Interviewer: The target is the bacterial nucleoside-diphosphate kinase regulator: MATTIPLRGARRPPVHLIDSECDMLVDLALQIEGRSPAVAAMLLSEIERAETHSIDALPAGTVTIGSEVDFLDESTHRLRTVTLVMPGEADIEAGRVSVLTPVGAGLIGLREGQTIDWPDRDGQPHRLRILGVRRPE

The starting minibinder is: PTFREKLAALVRDNRDAGPEEVYAAMVALWLAAQGDLKAGRVSRADFATYRDELFAKSDREVEERMRRQ

Predicted structure:
Amino acid sequence: MATTIPLRGARRPPVHLIDSECDMLVDLALQIEGRSPAVAAMLLSEIERAETHSIDALPAGTVTIGSEVDFLDESTHRLRTVTLVMPGEADIEAGRVSVLTPVGAGLIGLREGQTIDWPDRDGQPHRLRILGVRRPE
Amino acid sequence: PTFREKLAALVRDNRDAGPEEVYAAMVALWLAAQGDLKAGRVSRADFATYRDELFAKSDREVEERMRRQ
């Protein structure tokens, strides 16, 4: 598997997680380790380096599970919105992206204004910029 | 001016611009709308409508200009 670490050769953005979200993500990563080891490893690595917060102390504009995220793919000039969801709630046509996918794992814990380089499945880099994050109502 | 008026003006003012210039203008308008949401000047429902309109328009305008190149 030729999985590329996001931001190879560049500084990785800080990652912010709610403490209960951190525990949930560890459990999820371990559940998929057998069938999606690259995603599990990436997610566990991000969790290990994350700054954890109580929900009240979470920095504004931080992507959480349930967040609606507007982002710009700067490589294609496309404005997109996705909702980050639990694995069983994924629906590509509705823009609901599982946290256990490479895209979802790359977004969780980032903040408005941050940029991440993310390879597509062909290895082509996409630079994604987070424009807005909205919690569920 | 209303959000729809701002979007229409953006498209008119960038009629001859390339795709990079139009997309940068769309991002700027979107960031302003997000500021309005955060300040409470626009409702969450209106913001979602503005997002859908702007994102759809941006894709069409950028694609059109790429075809001109």

Designer: All structures and outcomes here are computed predictions rather than measurements, so real binding may differ.

Interviewer: The first mutant is R51H, in the binder's helix 3. R51 forms a salt bridge with target E68, rests against T81 and lies near the like-charged R134. How does histidine fare?

Designer: It scores below the starting design, and its placement on the target is uncertain. Histidine is shorter and mostly neutral, so it probably cannot keep the salt bridge.

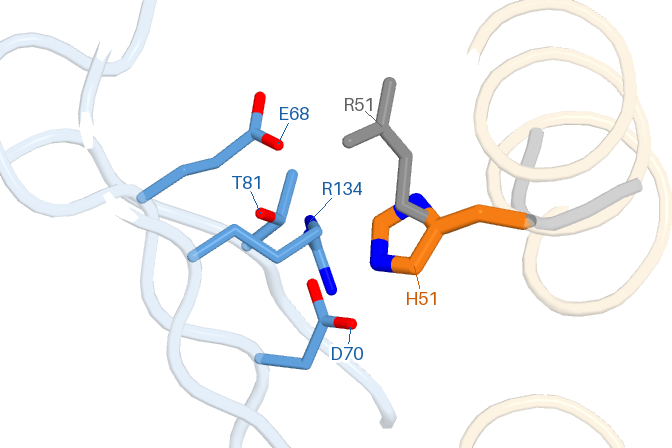
R51H overlaid on the starting pose, with the old side chain gray, the new one orange, and target E68, D70, T81 and R134 blue. Each close-up shows one of several predicted models, with close polar atoms joined by dashes; a bond that most other predictions lack is treated as absent in the text.

Interviewer: What about F55Y, in the same helix? The phenylalanine lies against target D70, L79 and R80.

Designer: This mutant is superior by the score and becomes the parent sequence, the base for further substitutions. Y55 still touches L79 and R80, and it hydrogen-bonds to target T81 and the backbone of R80. The added hydroxyl likely explains the gain, even though binder W30 loses its hydrogen bond to target D70.

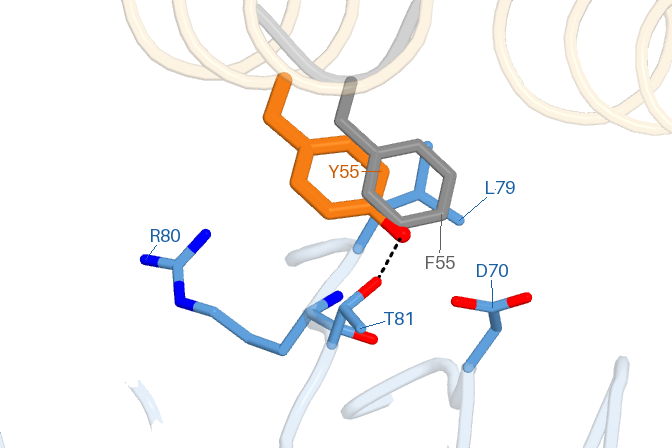
F55Y with target D70, L79, R80 and T81.

Interviewer: Next door, binder L54 only grazes target L79. What does L54H do?

Designer: It scores far below the parent sequence, with no reliable docking. So faint a contact hardly explains that; leucine may instead support the binder's own helical structure.

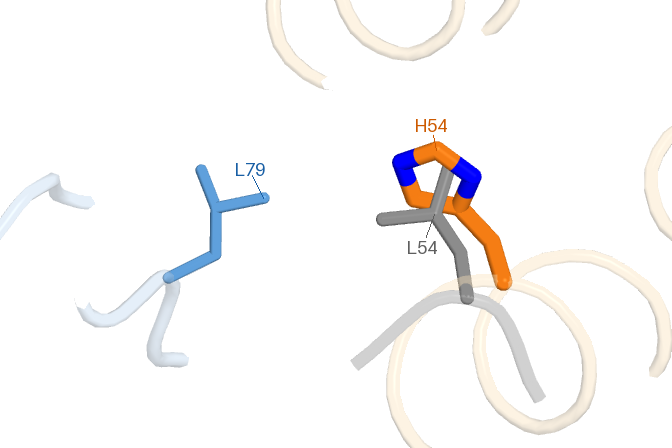
L54H overlaid on the parent pose, with target L79.

Interviewer: In helix 2, binder V27 sits against target L72. And V27R?

Designer: That is far inferior by the score, and the prediction settles on no clear arrangement. A long, charged side chain probably fits poorly where a small hydrophobic one meets a leucine.

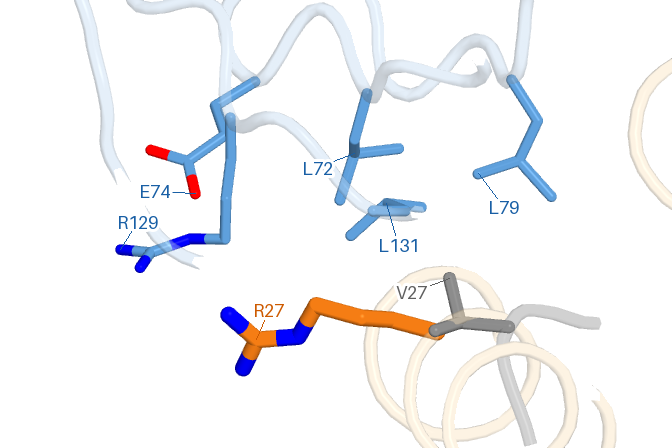
V27R with target L72, E74, L79, R129 and L131.

Interviewer: R51E reverses the charge of the binder residue paired with target E68. What happens?

Designer: The mutant falls far below the parent sequence and cannot be placed with confidence. Glutamate presumably turns attraction to E68 into repulsion, which the nearby target R134 does not appear to offset.

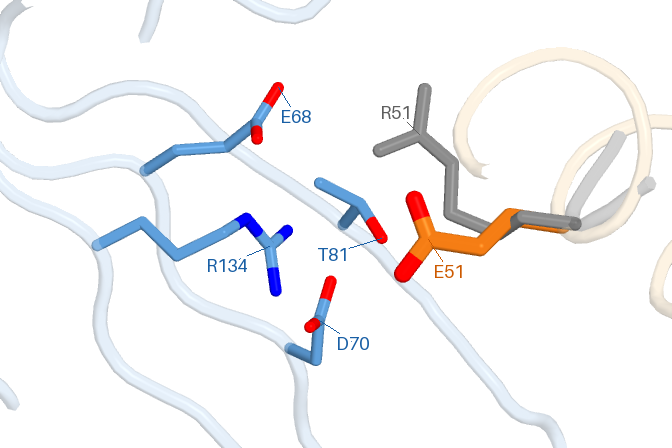
R51E overlaid on the parent pose, with target E68, D70, T81 and R134.

Interviewer: How about V62E, where the binder's helix 3 just brushes target H77?

Designer: By the score it is far inferior, and no dependable complex emerges. The valine's marginal contact does not account for a drop that large.

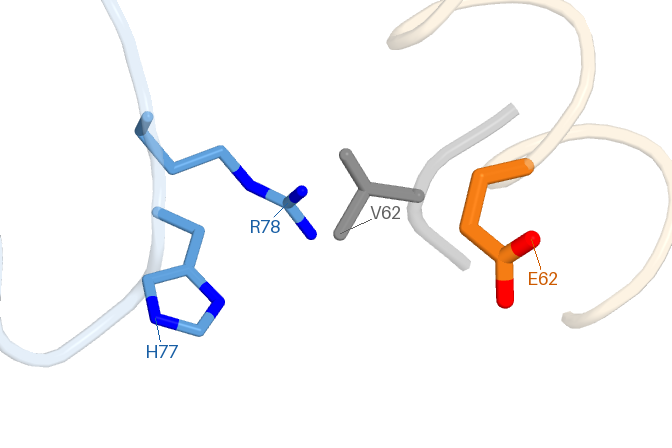
V62E overlaid on the parent pose, with target H77 and R78.

Interviewer: Binder W30, in helix 2, lies across target D70 and L131. What comes of W30R?

Designer: It scores far below the parent sequence, leaving the binder's position unresolved. Arginine could in principle pair with D70, but it is probably a poor replacement for the aromatic ring that covers this part of the target's strands.

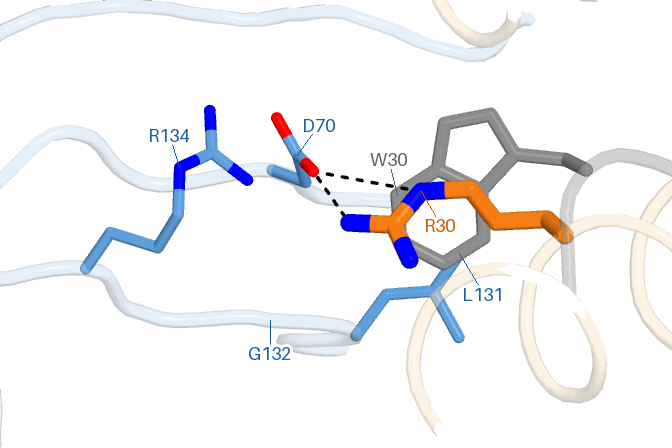
W30R with target D70, L131, G132 and R134.

Interviewer: R51N puts a neutral amide in place of the arginine that reaches target E68 and T81. How does it compare?

Designer: It is far inferior by the score, with no trustworthy placement. Asparagine can form hydrogen bonds, but it seems to lack the reach and charge needed here.

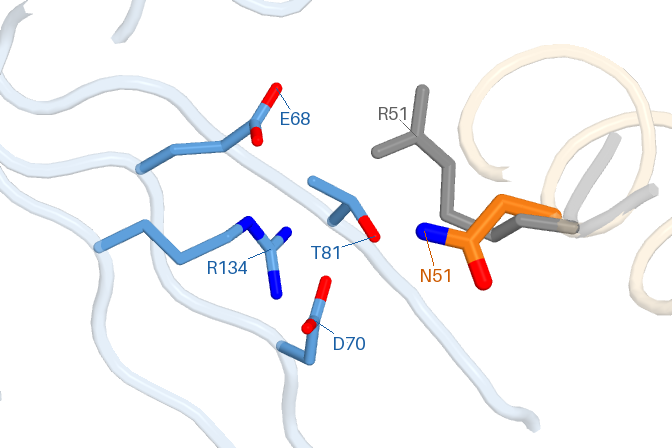
R51N overlaid on the parent pose, with target E68, D70, T81 and R134.

Interviewer: Binder D59, in helix 3, makes salt bridges with target R78 and R80. What about D59Q?

Designer: This mutant lands far below the parent sequence, and its docking is uncertain. Glutamine stays polar but has no charge, which suggests that the pairing with those arginines matters.

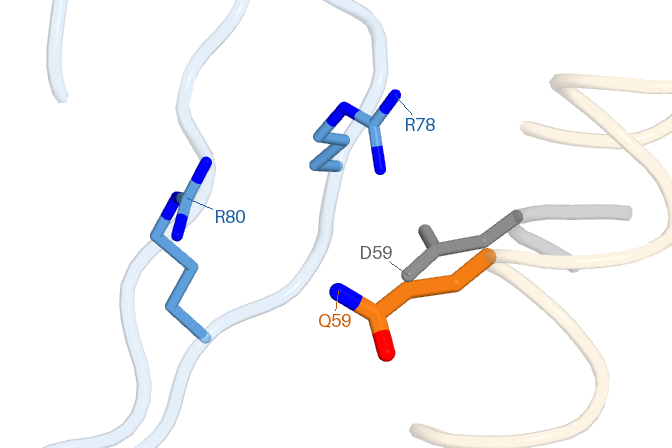
D59Q with target R78 and R80.

Interviewer: And R51Y, with an aromatic ring replacing the arginine beside target E68 and T81?

Designer: It scores far below the parent sequence and yields no convincing complex. Bulk and a hydroxyl apparently cannot stand in for a positive charge facing E68.

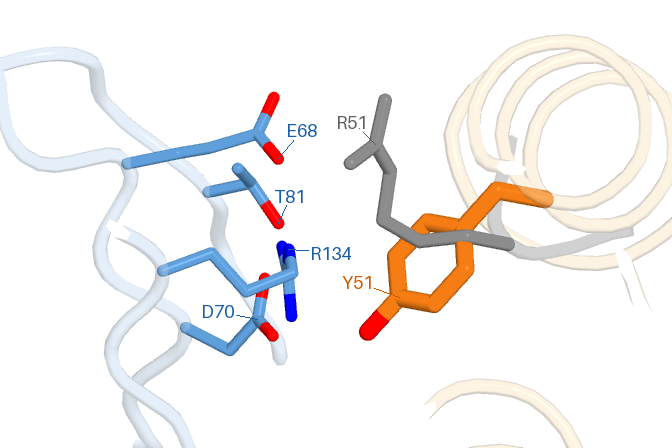
R51Y overlaid on the parent pose, with target E68, D70, T81 and R134.

Interviewer: Binder E20, in helix 2, leans on target H77. How does E20R do?

Designer: It is far inferior by the score, without a well-defined pose. A positive charge may be unwelcome near target H77 and its neighbour R78, though the contact alone does not establish that.

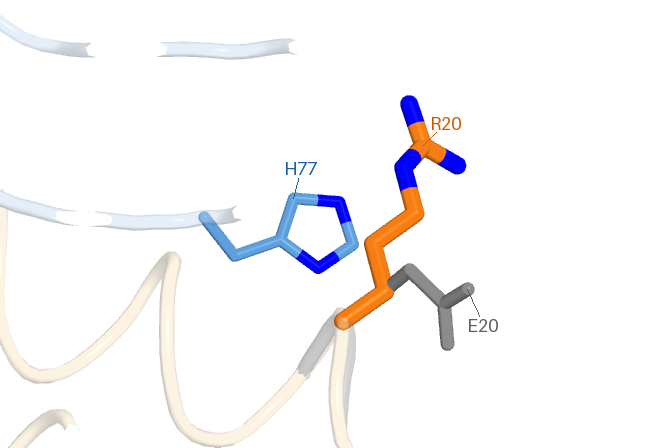
E20R overlaid on the parent pose, with target H77.

Interviewer: D59Y swaps the aspartate bridging target R78 and R80 for tyrosine. What is the result?

Designer: The score puts it far below the parent sequence, and the interface is unresolved. A ring can stack against arginine, but here that probably does not repay the lost salt bridges.

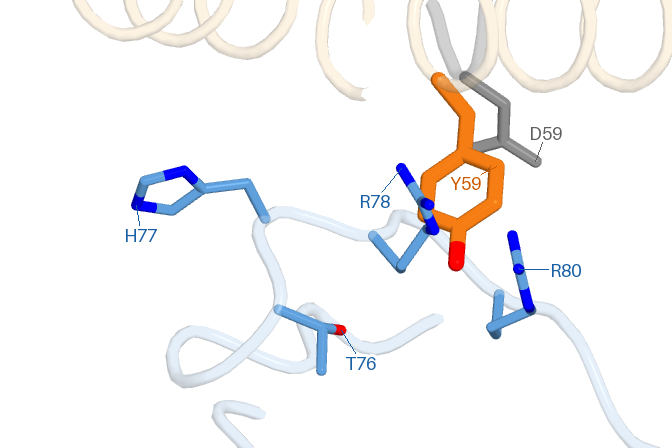
D59Y with target T76, H77, R78 and R80.

Interviewer: Binder E63, in helix 3, has no consistent contact with the target. What does E63D change?

Designer: It scores far above the parent sequence and is carried forward alongside F55Y. D63 forms a salt bridge with target R78, while binder Y23 loses contact with target L72. Since the charge is unchanged, the likely benefit is geometric: the shorter side chain may hold its carboxylate where R78 can meet it.

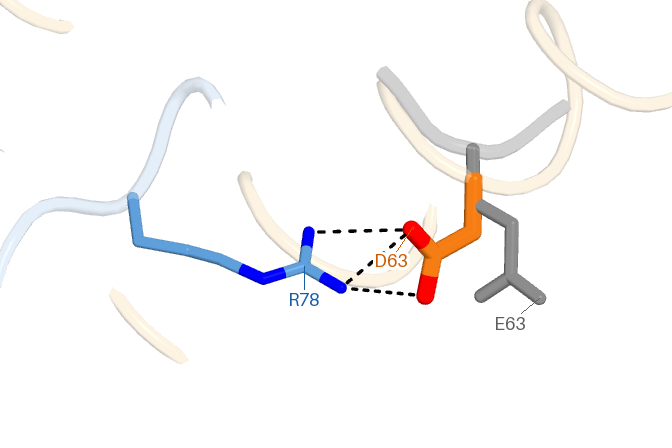
E63D with target R78.

Interviewer: In this new parent sequence, binder R51 still pairs with target E68 and touches T81. What about R51S?

Designer: It is far inferior by the score, with no reliable docking. Serine, like the other replacements here, removes the long, positive side chain, which is the likeliest common cause.

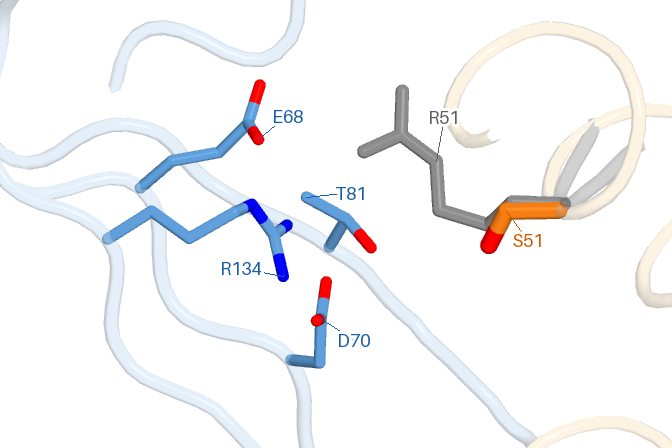
R51S overlaid on the parent pose, with target E68, D70, T81 and R134.

Interviewer: Binder D59 now rests against target R78 as well as pairing with R78 and R80. How does D59A fare?

Designer: It scores far below the parent sequence, and its position is uncertain. Alanine generally suits a helix, but together with glutamine and tyrosine it points to a need for negative charge here.

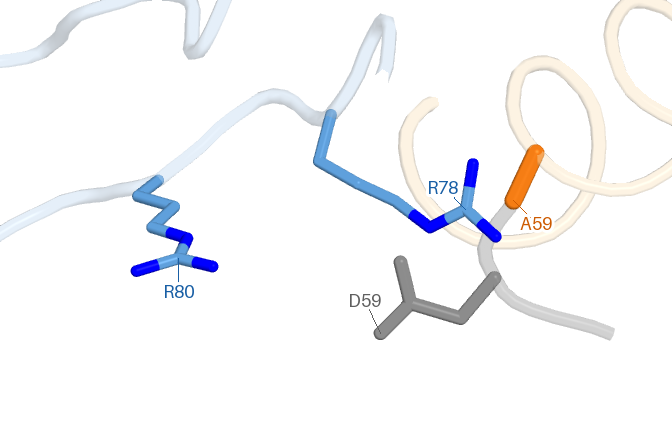
D59A with target R78 and R80.

Interviewer: In helix 2, binder Y23 currently touches target H77 and R78. What happens with Y23L?

Designer: The mutant is superior by the score, so L23 joins the parent sequence. It nestles against target L72, H77 and L79, and a compact hydrophobic side chain plausibly suits those leucines better.

Other contacts shift too. Binder V27 and L31 now meet target L131, and binder Q34 hydrogen-bonds to target D70. Meanwhile, binder E20, V27 and W30 lose their contacts with target H77, L72 and L131, respectively. The gain may partly reflect this resettling of the helix.

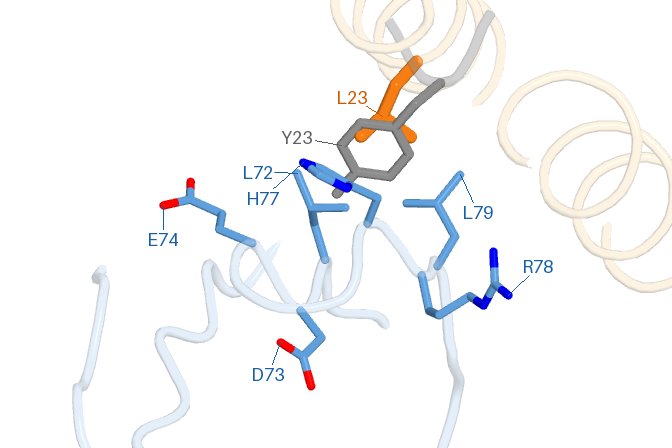
Y23L with target L72, D73, E74, H77, R78 and L79.

Interviewer: Binder F47, in helix 3, lies against target R134. And F47D?

Designer: That drops far below the parent sequence, with no clear pose. Although aspartate complements arginine's charge, it is probably too small and polar to replace the broad face of the ring.

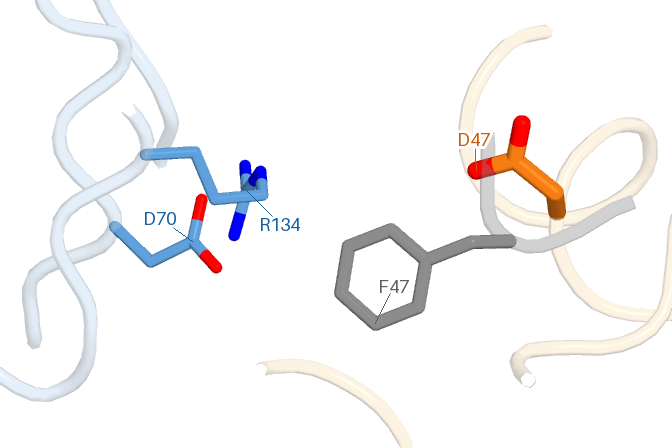
F47D overlaid on the parent pose, with target D70 and R134.

Interviewer: Binder L37, in helix 2, makes only glancing contact with target R134. What does L37I do?

Designer: It is far inferior by the score and cannot be placed reliably. The contact explains little. Isoleucine branches closer to the backbone, which might disturb the helix or its packing.

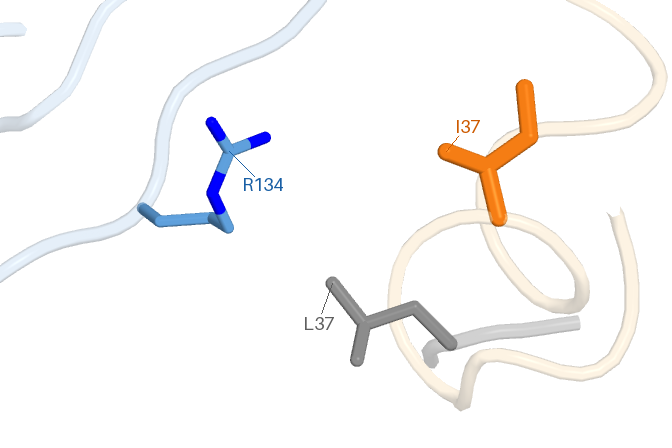
L37I with target R134.

Interviewer: Binder W30 now touches target D70 and hydrogen-bonds to it. How does W30Y compare?

Designer: It scores above the parent sequence and is kept. Y30 preserves both interactions with D70 and also reaches target L131. Binder Q34 trades its hydrogen bond to D70 for one to the L131 backbone, and binder L31 leaves L131. Binder R44 gains contact with target R134, and binder R51 adds a salt bridge to D70. Unlike arginine, tyrosine stays aromatic, and its smaller ring may let the neighbours settle around D70.

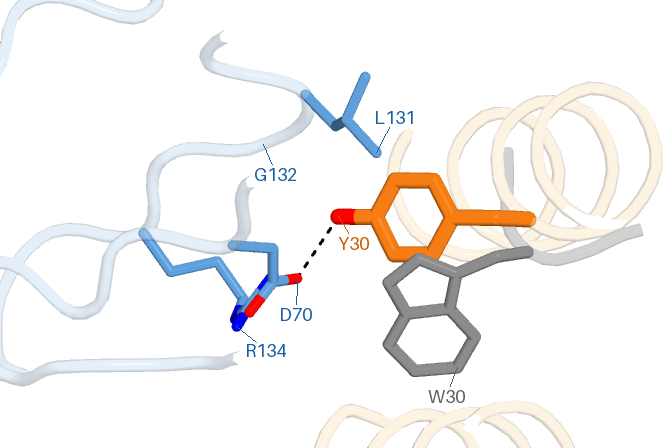
W30Y with target D70, L131, G132 and R134.

Interviewer: Which design stands highest overall?

Designer: The one carrying Y23L, W30Y, F55Y and E63D, which scores far above the start and has a confidently predicted interface: PTFREKLAALVRDNRDAGPEEVLAAMVALYLAAQGDLKAGRVSRADFATYRDELYAKSDREVDERMRRQ

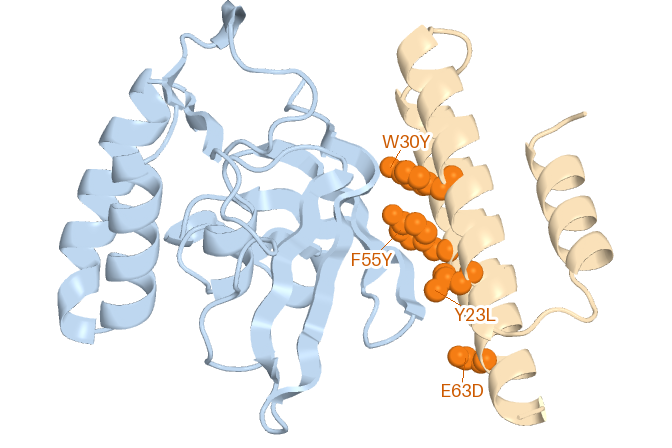
The final complex, with the target pale blue, the binder pale orange, and side chains that differ from the start as orange spheres.

Interviewer: What does this target want from a binder?

Designer: The predictions favor helices 2 and 3 lying across the target's strands, with hydrophobic binder L23 and V27 covering target L72, L79 and L131. They favor aromatic rings that also hydrogen-bond: binder Y30 to target D70, and binder Y55 to target D70, T81 and the R80 backbone. Binder L37 and F47 supply nonpolar surface against target R134.

Charges do best when both sign and reach match. That means a long, positive arginine at binder position 51 for target E68 and D70, and short, negative aspartates at 59 and 63 for the target's R78 and R80 patch. Binder Q34 and K38 also engage target E112, and binder R44 pairs with target E137, though no mutant tests those positions.

The predictions disfavor removing the charge at binder position 51 or 59, reversing it at 20, or putting the charged residues tried here at 27, 30 or 47. They also favor keeping binder L37, L54 and V62, since a light contact with the target does not mean that a position is free to change.